The surface covered by this nanobody lay on the helices of its target, an HTH merR-type domain-containing protein from Bacillota, and combined aromatic and aliphatic side chains with several charged ones. All structures and binding effects described here were predicted by computation rather than measured.

Target sequence: MTIKEVSKKYGISTDTLRYYERIGLFPRIKRTASGIRNFDEEACEWIVFIKCMRDCDIQIAPLTQYVALSFEKGTERQRLDILKEQRARLVRQRDELDATLERLNKKVQHYEDVLNAQG

Starting nanobody: QVQLQESGGGTVQPGGSLKLSCSAAPERPIIFLGRGWFRQAPGQEREFVAGILSPLGDTYYADSVKGRFTISRDNAMNAVYLQMNSVKAEDTAVYYCAASKRFLPVKPQESYDYWGQGTQVTVSS

This is the structural model for those sequences.
């Protein structure tokens, strides 16, 4: 598949795909004799894997580290720790959003009370 | 529409070997992040046998088959295999191929979205 075909099939811009290859988020993509990127099945497996991890909101730098560690033996604990840190980040973001919603709900309730008192 | 098809089932003597194959049909390849084999003996629940994760190829086995069975895949054929060696009577079961588009644990059957029809393996003298 060409980069344009991969982009359409998986919903990842061609610029993003080039960026991912450049930073080593997946293995270097083979080229045809004419120099065009040829995404074979293995490349597409990597694309789908990276998309799944990005859909879980795992940040690029930690994910790049995760992928690099996956080529080294005995790194299961280190890779798990990366995922735990990303989970903890999401929990903090959820808690912050809940706190923000709580403050906004108080403002909404106050405004409703003002409108009801005006009759 | 994904259809998984097992092949290679049959009768084998104790201590013998058998190789199961699973292909995805009919047409365009769907990328699976997980492929697995399960089995179900009469009167028992379906149990995990072996699994393989993409793209890194990590493999996992039930304790009862570890060292005897090997899961593998062929990217060019879009196929997954189960090499069964040193088979025992307790390996007699219907074997099911399974696949997932998600990166999930390989052992729970709930991780898999697609299932084959099953192929019978019978270990008898």
């Amino acid at each position: 598949m060409t980069i344009k075909e991969v982009s359409k099939k998986y919903g990842i811009s061609t610029d993003t795909l080039r960026y991912y290859e450049r930073i080593g988020l997946f293995p270097r993509i083979k080229r045809t004799a004419s120099g065009i990127r040829n995404f074979d099945e293995e490349a597409c497996e990597w694309i789908v894997f990276i998309k799944c991890m990005r859909d879980c909101d795992i940040q690029i730098a930690p994910l790049t580290q995760y992928v690099a560690l996956s080529f080294e033996k005995g790194t299961e604990r280190q890779r798990l720790d990366i995922l735990k840190e990303q989970r903890a980040r999401l929990v903090r973001q959820r808690d912050e959003l809940d706190a923000t919603l709580e403050r906004l709900n108080k403002k909404v309730q106050h405004y409703e009370d003002v409108l009801n008192a005006q009759g | 529409q994904v259809q998984l098809q097992e092949s290679g089932g049959g009768t084998v003597q104790p201590g013998g070997s058998l190789k199961l194959s699973c292909s995805a049909a009919p047409e365009r390849p769907i990328i699976f992040l997980g492929r697995g084999w399960f089995r179900q003996a009469p009167g028992q629940e379906r149990e995990f046998v072996a699994g393989i994760l993409s793209p890194l190829g990590d493999t996992y086995y039930a304790d009862s088959v570890k060292g005897r069975f090997t899961i593998s895949r062929d990217n060019a054929m879009n196929a997954v295999y189960l090499q069964m060696n040193s088979v025992k009577a307790e390996d007699t079961a219907v074997y099911y191929c399974a696949a997932s588009k998600r990166f999930l644990p390989v052992k729970p059957q709930e991780s898999y979205d697609y299932w084959g029809q099953g192929t019978q393996v019978t270990v008898s003298s």

Residues are numbered sequentially along each chain, not by an antibody scheme. Each variant was made from, and compared with, the best design up to that point, called the template. Mutations always refer to the binder.

## Variant 1: positions 33, 54 and 103

With L33→I + S54→N + F103→Y, predicted engagement with the target was severely impaired. In the template, L33 of CDR1 rested on target V48, F49 and C52, S54 of CDR2 grazed target E45, and F103 of CDR3 lay against target F49. The variant could not be placed reliably, so its contacts were unknown and no single mutation could be blamed.

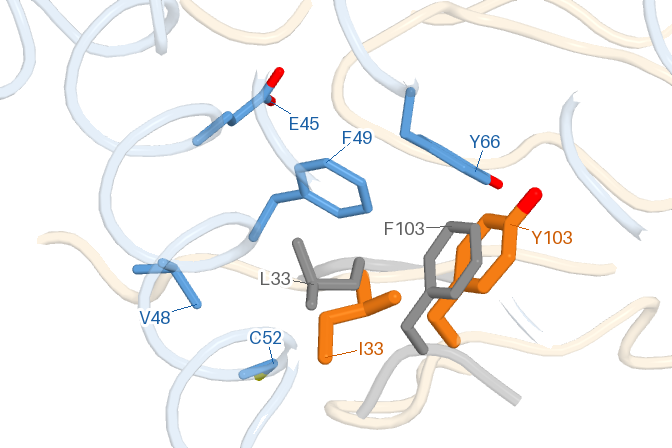
F103→Y and L33→I are overlaid on the template pose near target V48, F49, C52 and Y66, with old side chains gray, new ones orange and target residues blue. Throughout, dashed lines are the polar contacts of just the one model drawn; the text counts only contacts that most of the models share.

## Variant 2: positions 31, 56 and 103

Predicted affinity for I31→Y + L56→N + F103→Y was badly compromised. I31 of CDR1 had contacted target E45 and V48, and L56 of CDR2 had contacted target W46 and S70. No dependable pose emerged. Extra bulk at 31, polarity at 56 or the hydroxyl at 103 could each have disturbed the packing.

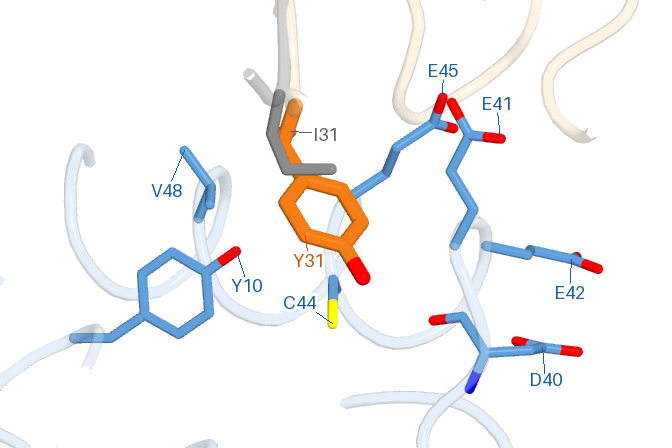
I31→Y is overlaid on the template pose, near target residues including C44, E45 and V48.

## Variant 3: positions 29 and 54

Once P29→L + S54→T were in the sequence, computed affinity was much lower and the binding mode uncertain. P29 of CDR1 had only brushed target K9, as S54 had target E45. Such faint contacts did not explain the loss, though a change in loop shape might.

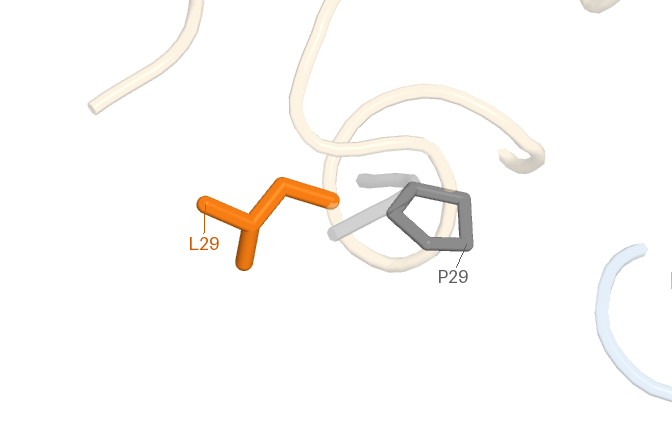
P29→L is overlaid on the template pose, with no target residue close enough to draw.

## Variant 4: position 34

The G34→Q variant's predicted affinity rose above the template's, and the mutation was kept. Neither residue at this CDR1 position touched the target consistently, and binder L56 lost its contact with target S70. The contacts did not account for the gain. Replacing a flexible glycine may have steadied the backbone next to L33.

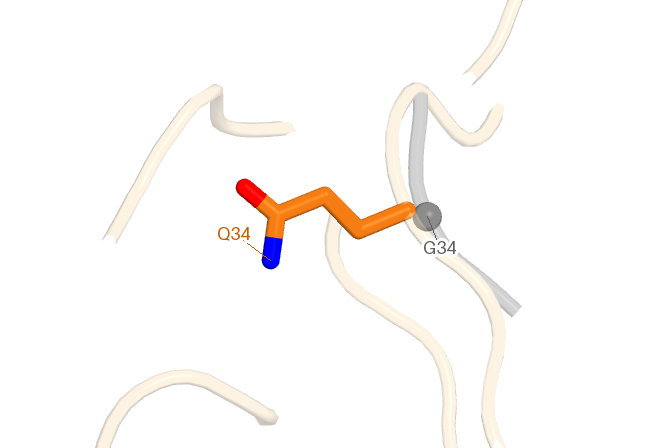
G34→Q is shown, with no target residue within drawing range.

## Variant 5: positions 28, 29 and 59

Introducing R28→K + P29→T + T59→I increased the modelled affinity, and all three were carried forward. Positions 28 in CDR1 and 59 in CDR2 had no lasting target contact before or after, while T29 skimmed target K9 as the proline had. The benefit was presumably indirect and could not be assigned to any one mutation.

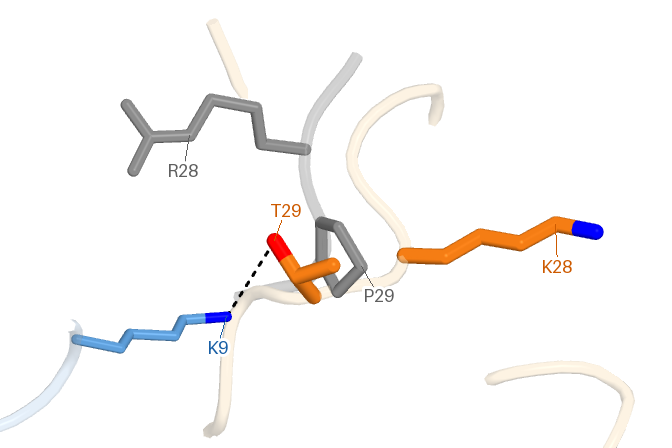
P29→T and R28→K are shown with target K9.

## Variant 6: position 54

Variant S54→I behaved as an improved binder in the prediction and became the template. Where serine had scarcely reached target E45, isoleucine packed against it. Glutamate has a short hydrocarbon stretch beneath its charged tip, and the larger nonpolar side chain probably made use of that surface.

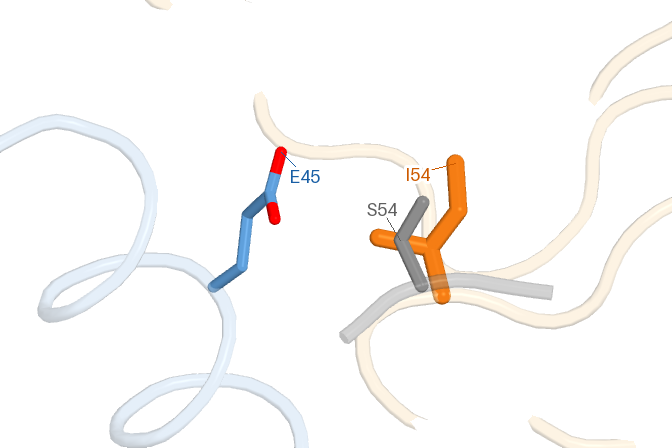
S54→I is shown beside target E45.

## Variant 7: position 109

When the binder took on Q109→E, its expected engagement was essentially preserved, and the template stayed as it was. This CDR3 position made no sustained target contact as either glutamine or glutamate, so the new charge apparently had little to act on.

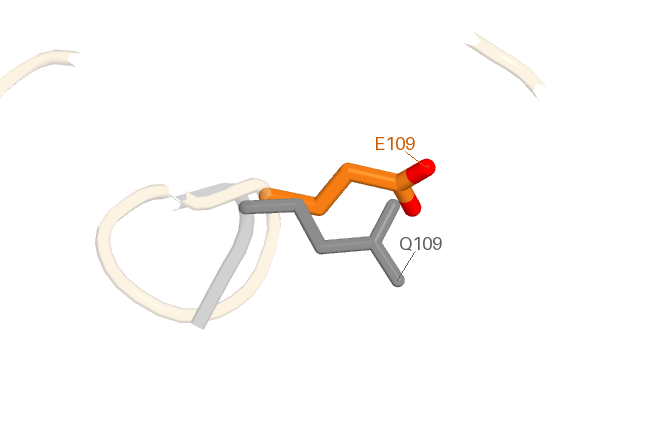
Q109→E is shown, with no target residue near enough to include.

## Variant 8: positions 29 and 58

For T29→S + D58→Y, the affinity prediction was far worse, with no trustworthy pose. T29 had been in marginal contact with target K9. D58 of CDR2 had formed a salt bridge with target R79, while also lying near the like charge of target E76. Tyrosine cannot supply that salt bridge, a plausible cause of the loss, although it was not tested alone.

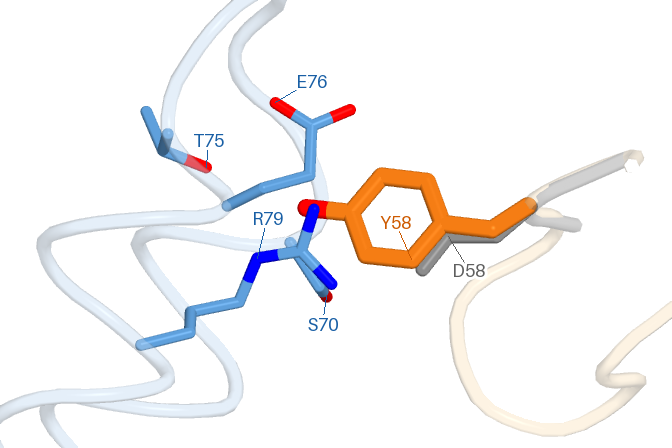
D58→Y is overlaid on the template pose near target S70, T75, E76 and R79.

## Variant 9: positions 29, 31 and 56

With T29→V + I31→V + L56→Y in place, predicted affinity fell steeply and no convincing complex formed. In this template T29 grazed target K9, I31 lay on target C44, E45 and V48, and L56 nestled against target W46, F49 and Y66. Valine may have left a gap at 31, or tyrosine may have crowded the aromatic rings around 56. These effects could not be separated.

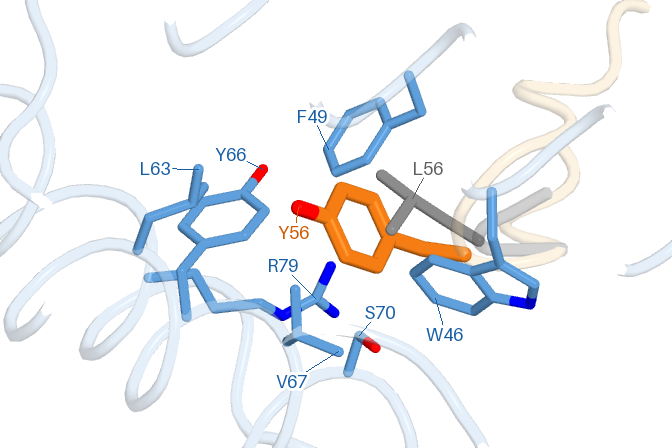
L56→Y is overlaid on the template pose among target residues including W46, F49 and Y66.

## Variant 10: position 54

The I54→E variant's computed affinity sank far below the template's, and its pose was unresolved. The mutation replaced the isoleucine resting on target E45 with a second carboxylate. Charge repulsion was the likely problem, since the small, neutral serine had been compatible with this site.

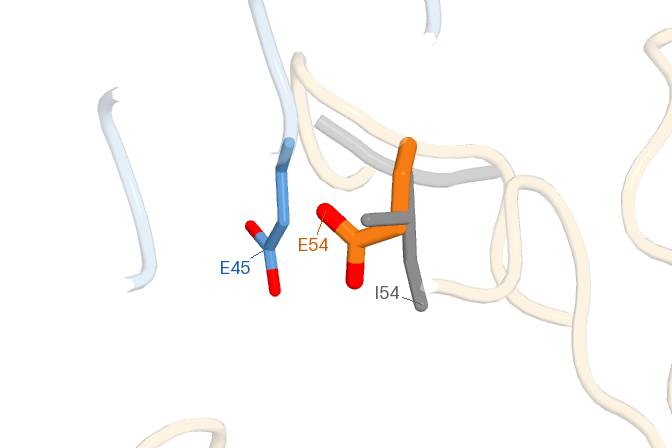
I54→E is overlaid on the template pose beside target E45.

## Variant 11: position 55

Introducing P55→T sharply decreased the predicted affinity and left the binder without a reliable placement. P55 of CDR2 had sat against target E45, W46 and F49. A proline ring packs well on aromatic side chains and also restrains the backbone, and threonine probably gave up both advantages.

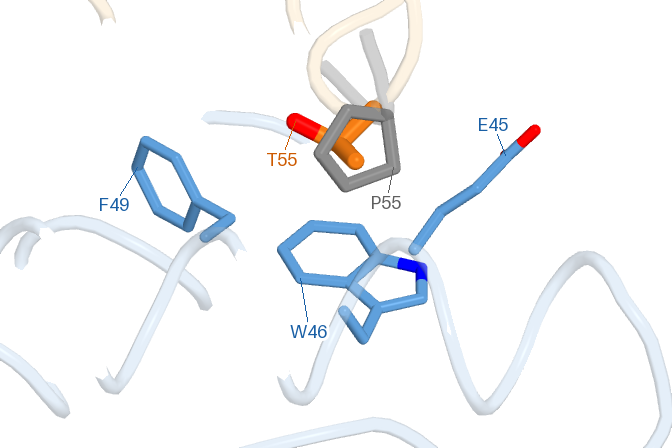
P55→T is overlaid on the template pose with target E45, W46 and F49.

## Variant 12: position 33

Variant L33→R was modelled as a greatly compromised binder, with no credible pose. Leucine had covered the nonpolar patch formed by target V48, F49 and C52. Arginine was probably too long for that spot, and its charge would be costly to bury there.

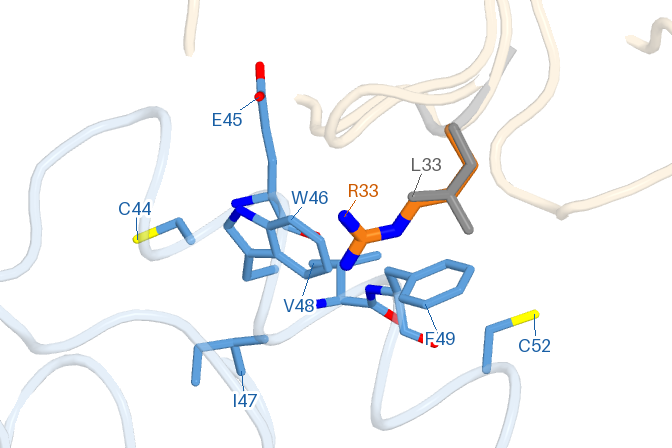
L33→R is overlaid on the template pose near target residues including V48, F49 and C52.

## Variant 13: position 56

On taking on L56→R, the binder's predicted engagement was heavily impaired, and its position became uncertain. Arginine can stack on aromatic rings, but here it did not substitute for leucine against target W46, F49 and Y66. The site appeared to suit a compact nonpolar group, and nearby target R79 may also have repelled the new charge.

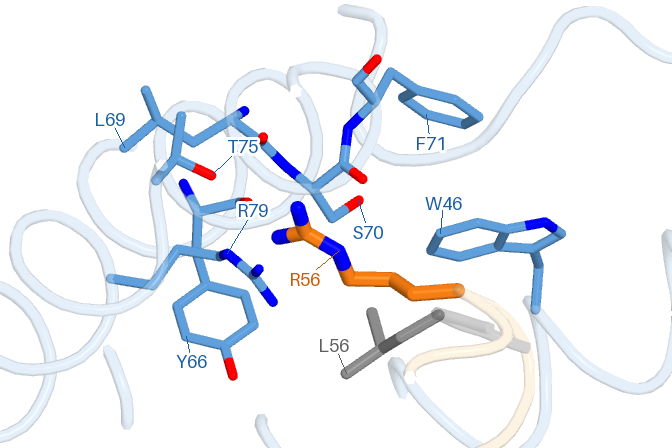
L56→R is overlaid on the template pose near target residues including W46, Y66, S70 and R79.

## Variant 14: position 103

Expected affinity for F103→Y alone was much poorer. Tyrosine kept phenylalanine's packing on target F49 and M53 and added a hydrogen bond to target Y66, so the contacts did not explain the drop. The bond may not have repaid the cost of removing water from the hydroxyl. This mutation might also have contributed to the losses in variants 1 and 2.

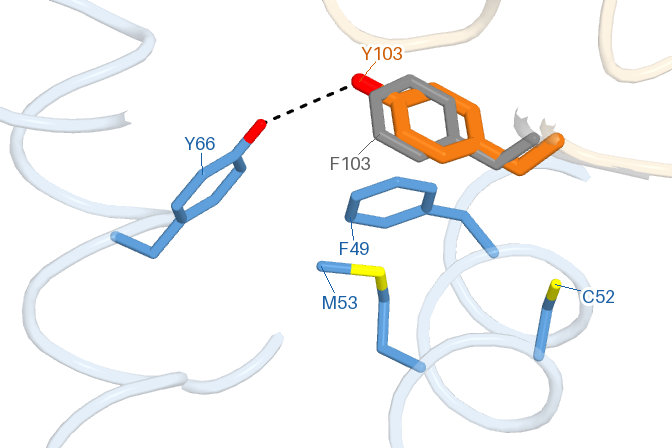
F103→Y is shown with target F49, C52, M53 and Y66.

## Variant 15: positions 35 and 102

Once R35→K + R102→E were in the sequence, predicted affinity was higher, and the pair joined the template. Position 35 in CDR1 still made no regular target contact. In CDR3, E102 lightly touched target C52, whereas the arginine had had no steady partner. So small a contact hardly explained the gain, and neither mutation was tried separately.

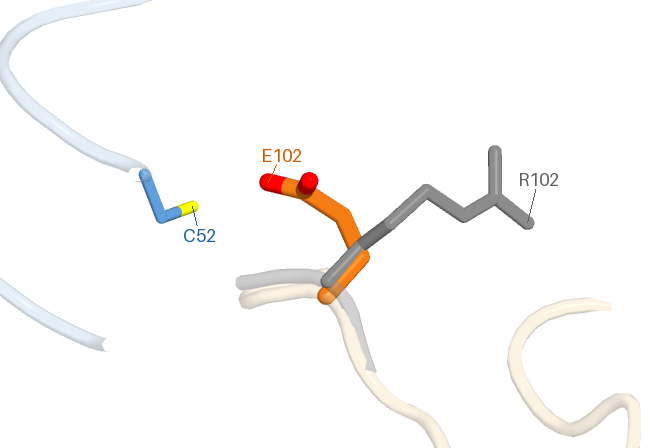
R102→E is shown near target C52.

## Variant 16: positions 29 and 54

The modelled affinity of T29→P + I54→S, which restored two starting residues, dropped below the template's. Proline regained a faint touch on target K9, which T29 no longer made, while serine reduced the packing on target E45 to a graze. The latter was the likelier cause, given variant 6, though position 29 may have contributed.

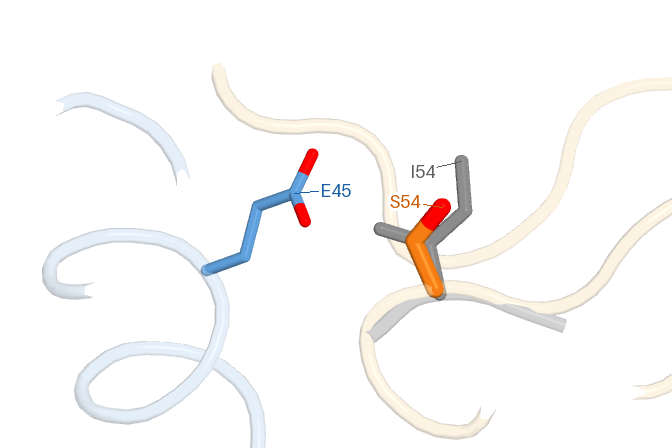
I54→S is shown next to target E45.

## Variant 17: positions 33, 55 and 58

Introducing L33→I + P55→V + D58→E greatly decreased the computed affinity. I33 held on to target V48 and F49 but lost C52. V55 retained proline's partners, although its neighbour L56 lost target W46. E58 kept the salt bridge to target R79 and no longer lay close to target E76, and binder N78 gained a hydrogen bond to target E41. The poorer nonpolar fit seemed to outweigh these polar benefits, but no mutation was isolated.

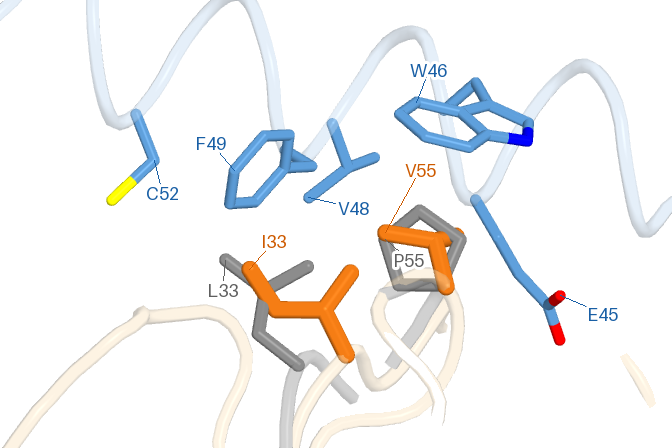
L33→I and P55→V are shown with target E45, W46, V48, F49 and C52.

## The best design and what the target favors

The best design was variant 15, which carried R28→K + P29→T + G34→Q + R35→K + S54→I + T59→I + R102→E. It had a confidently modelled interface and was predicted to bind far better than the starting nanobody.

Final sequence: QVQLQESGGGTVQPGGSLKLSCSAAPEKTIIFLQKGWFRQAPGQEREFVAGILIPLGDIYYADSVKGRFTISRDNAMNAVYLQMNSVKAEDTAVYYCAASKEFLPVKPQESYDYWGQGTQVTVSS

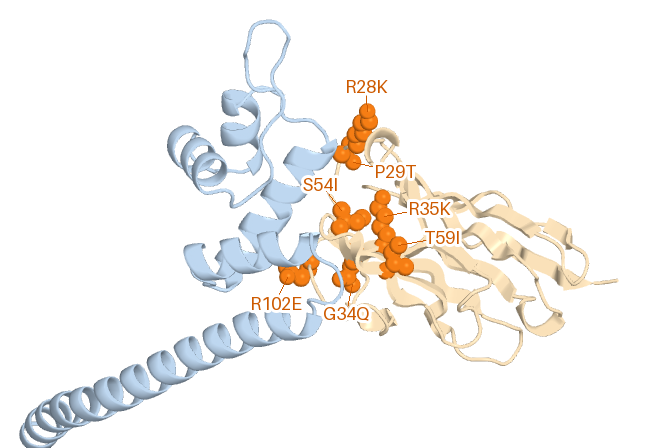
The whole final complex is shown with the target pale blue, the binder pale orange and the side chains that differ from the start as orange spheres.

The predictions favored a close nonpolar fit around target F49, which was shared by binder L33, P55, L56 and F103. The preferred side chains were leucine at 33 for target V48 and C52, proline at 55 and leucine at 56 for the aromatic surface around target W46, and phenylalanine at 103 for target M53. Isoleucines at 31 and 54 covered target E45, though only 54 was tested alone.

Two salt bridges accompanied this core: binder D58 with target R79, and framework R73 with target E45. Both seemed worth keeping, although R73 was never mutated and D58 changed only alongside other residues.

The predictions argued against arginine at 33 or 56, an acid at 54, threonine at 55 and tyrosine at 103. Even conservative changes in the core fared badly, including those that came with an extra hydrogen bond. Apart from I54, the modelled gains came from positions with little or no target contact, so the favored approach was to preserve the core and vary the loop residues around it.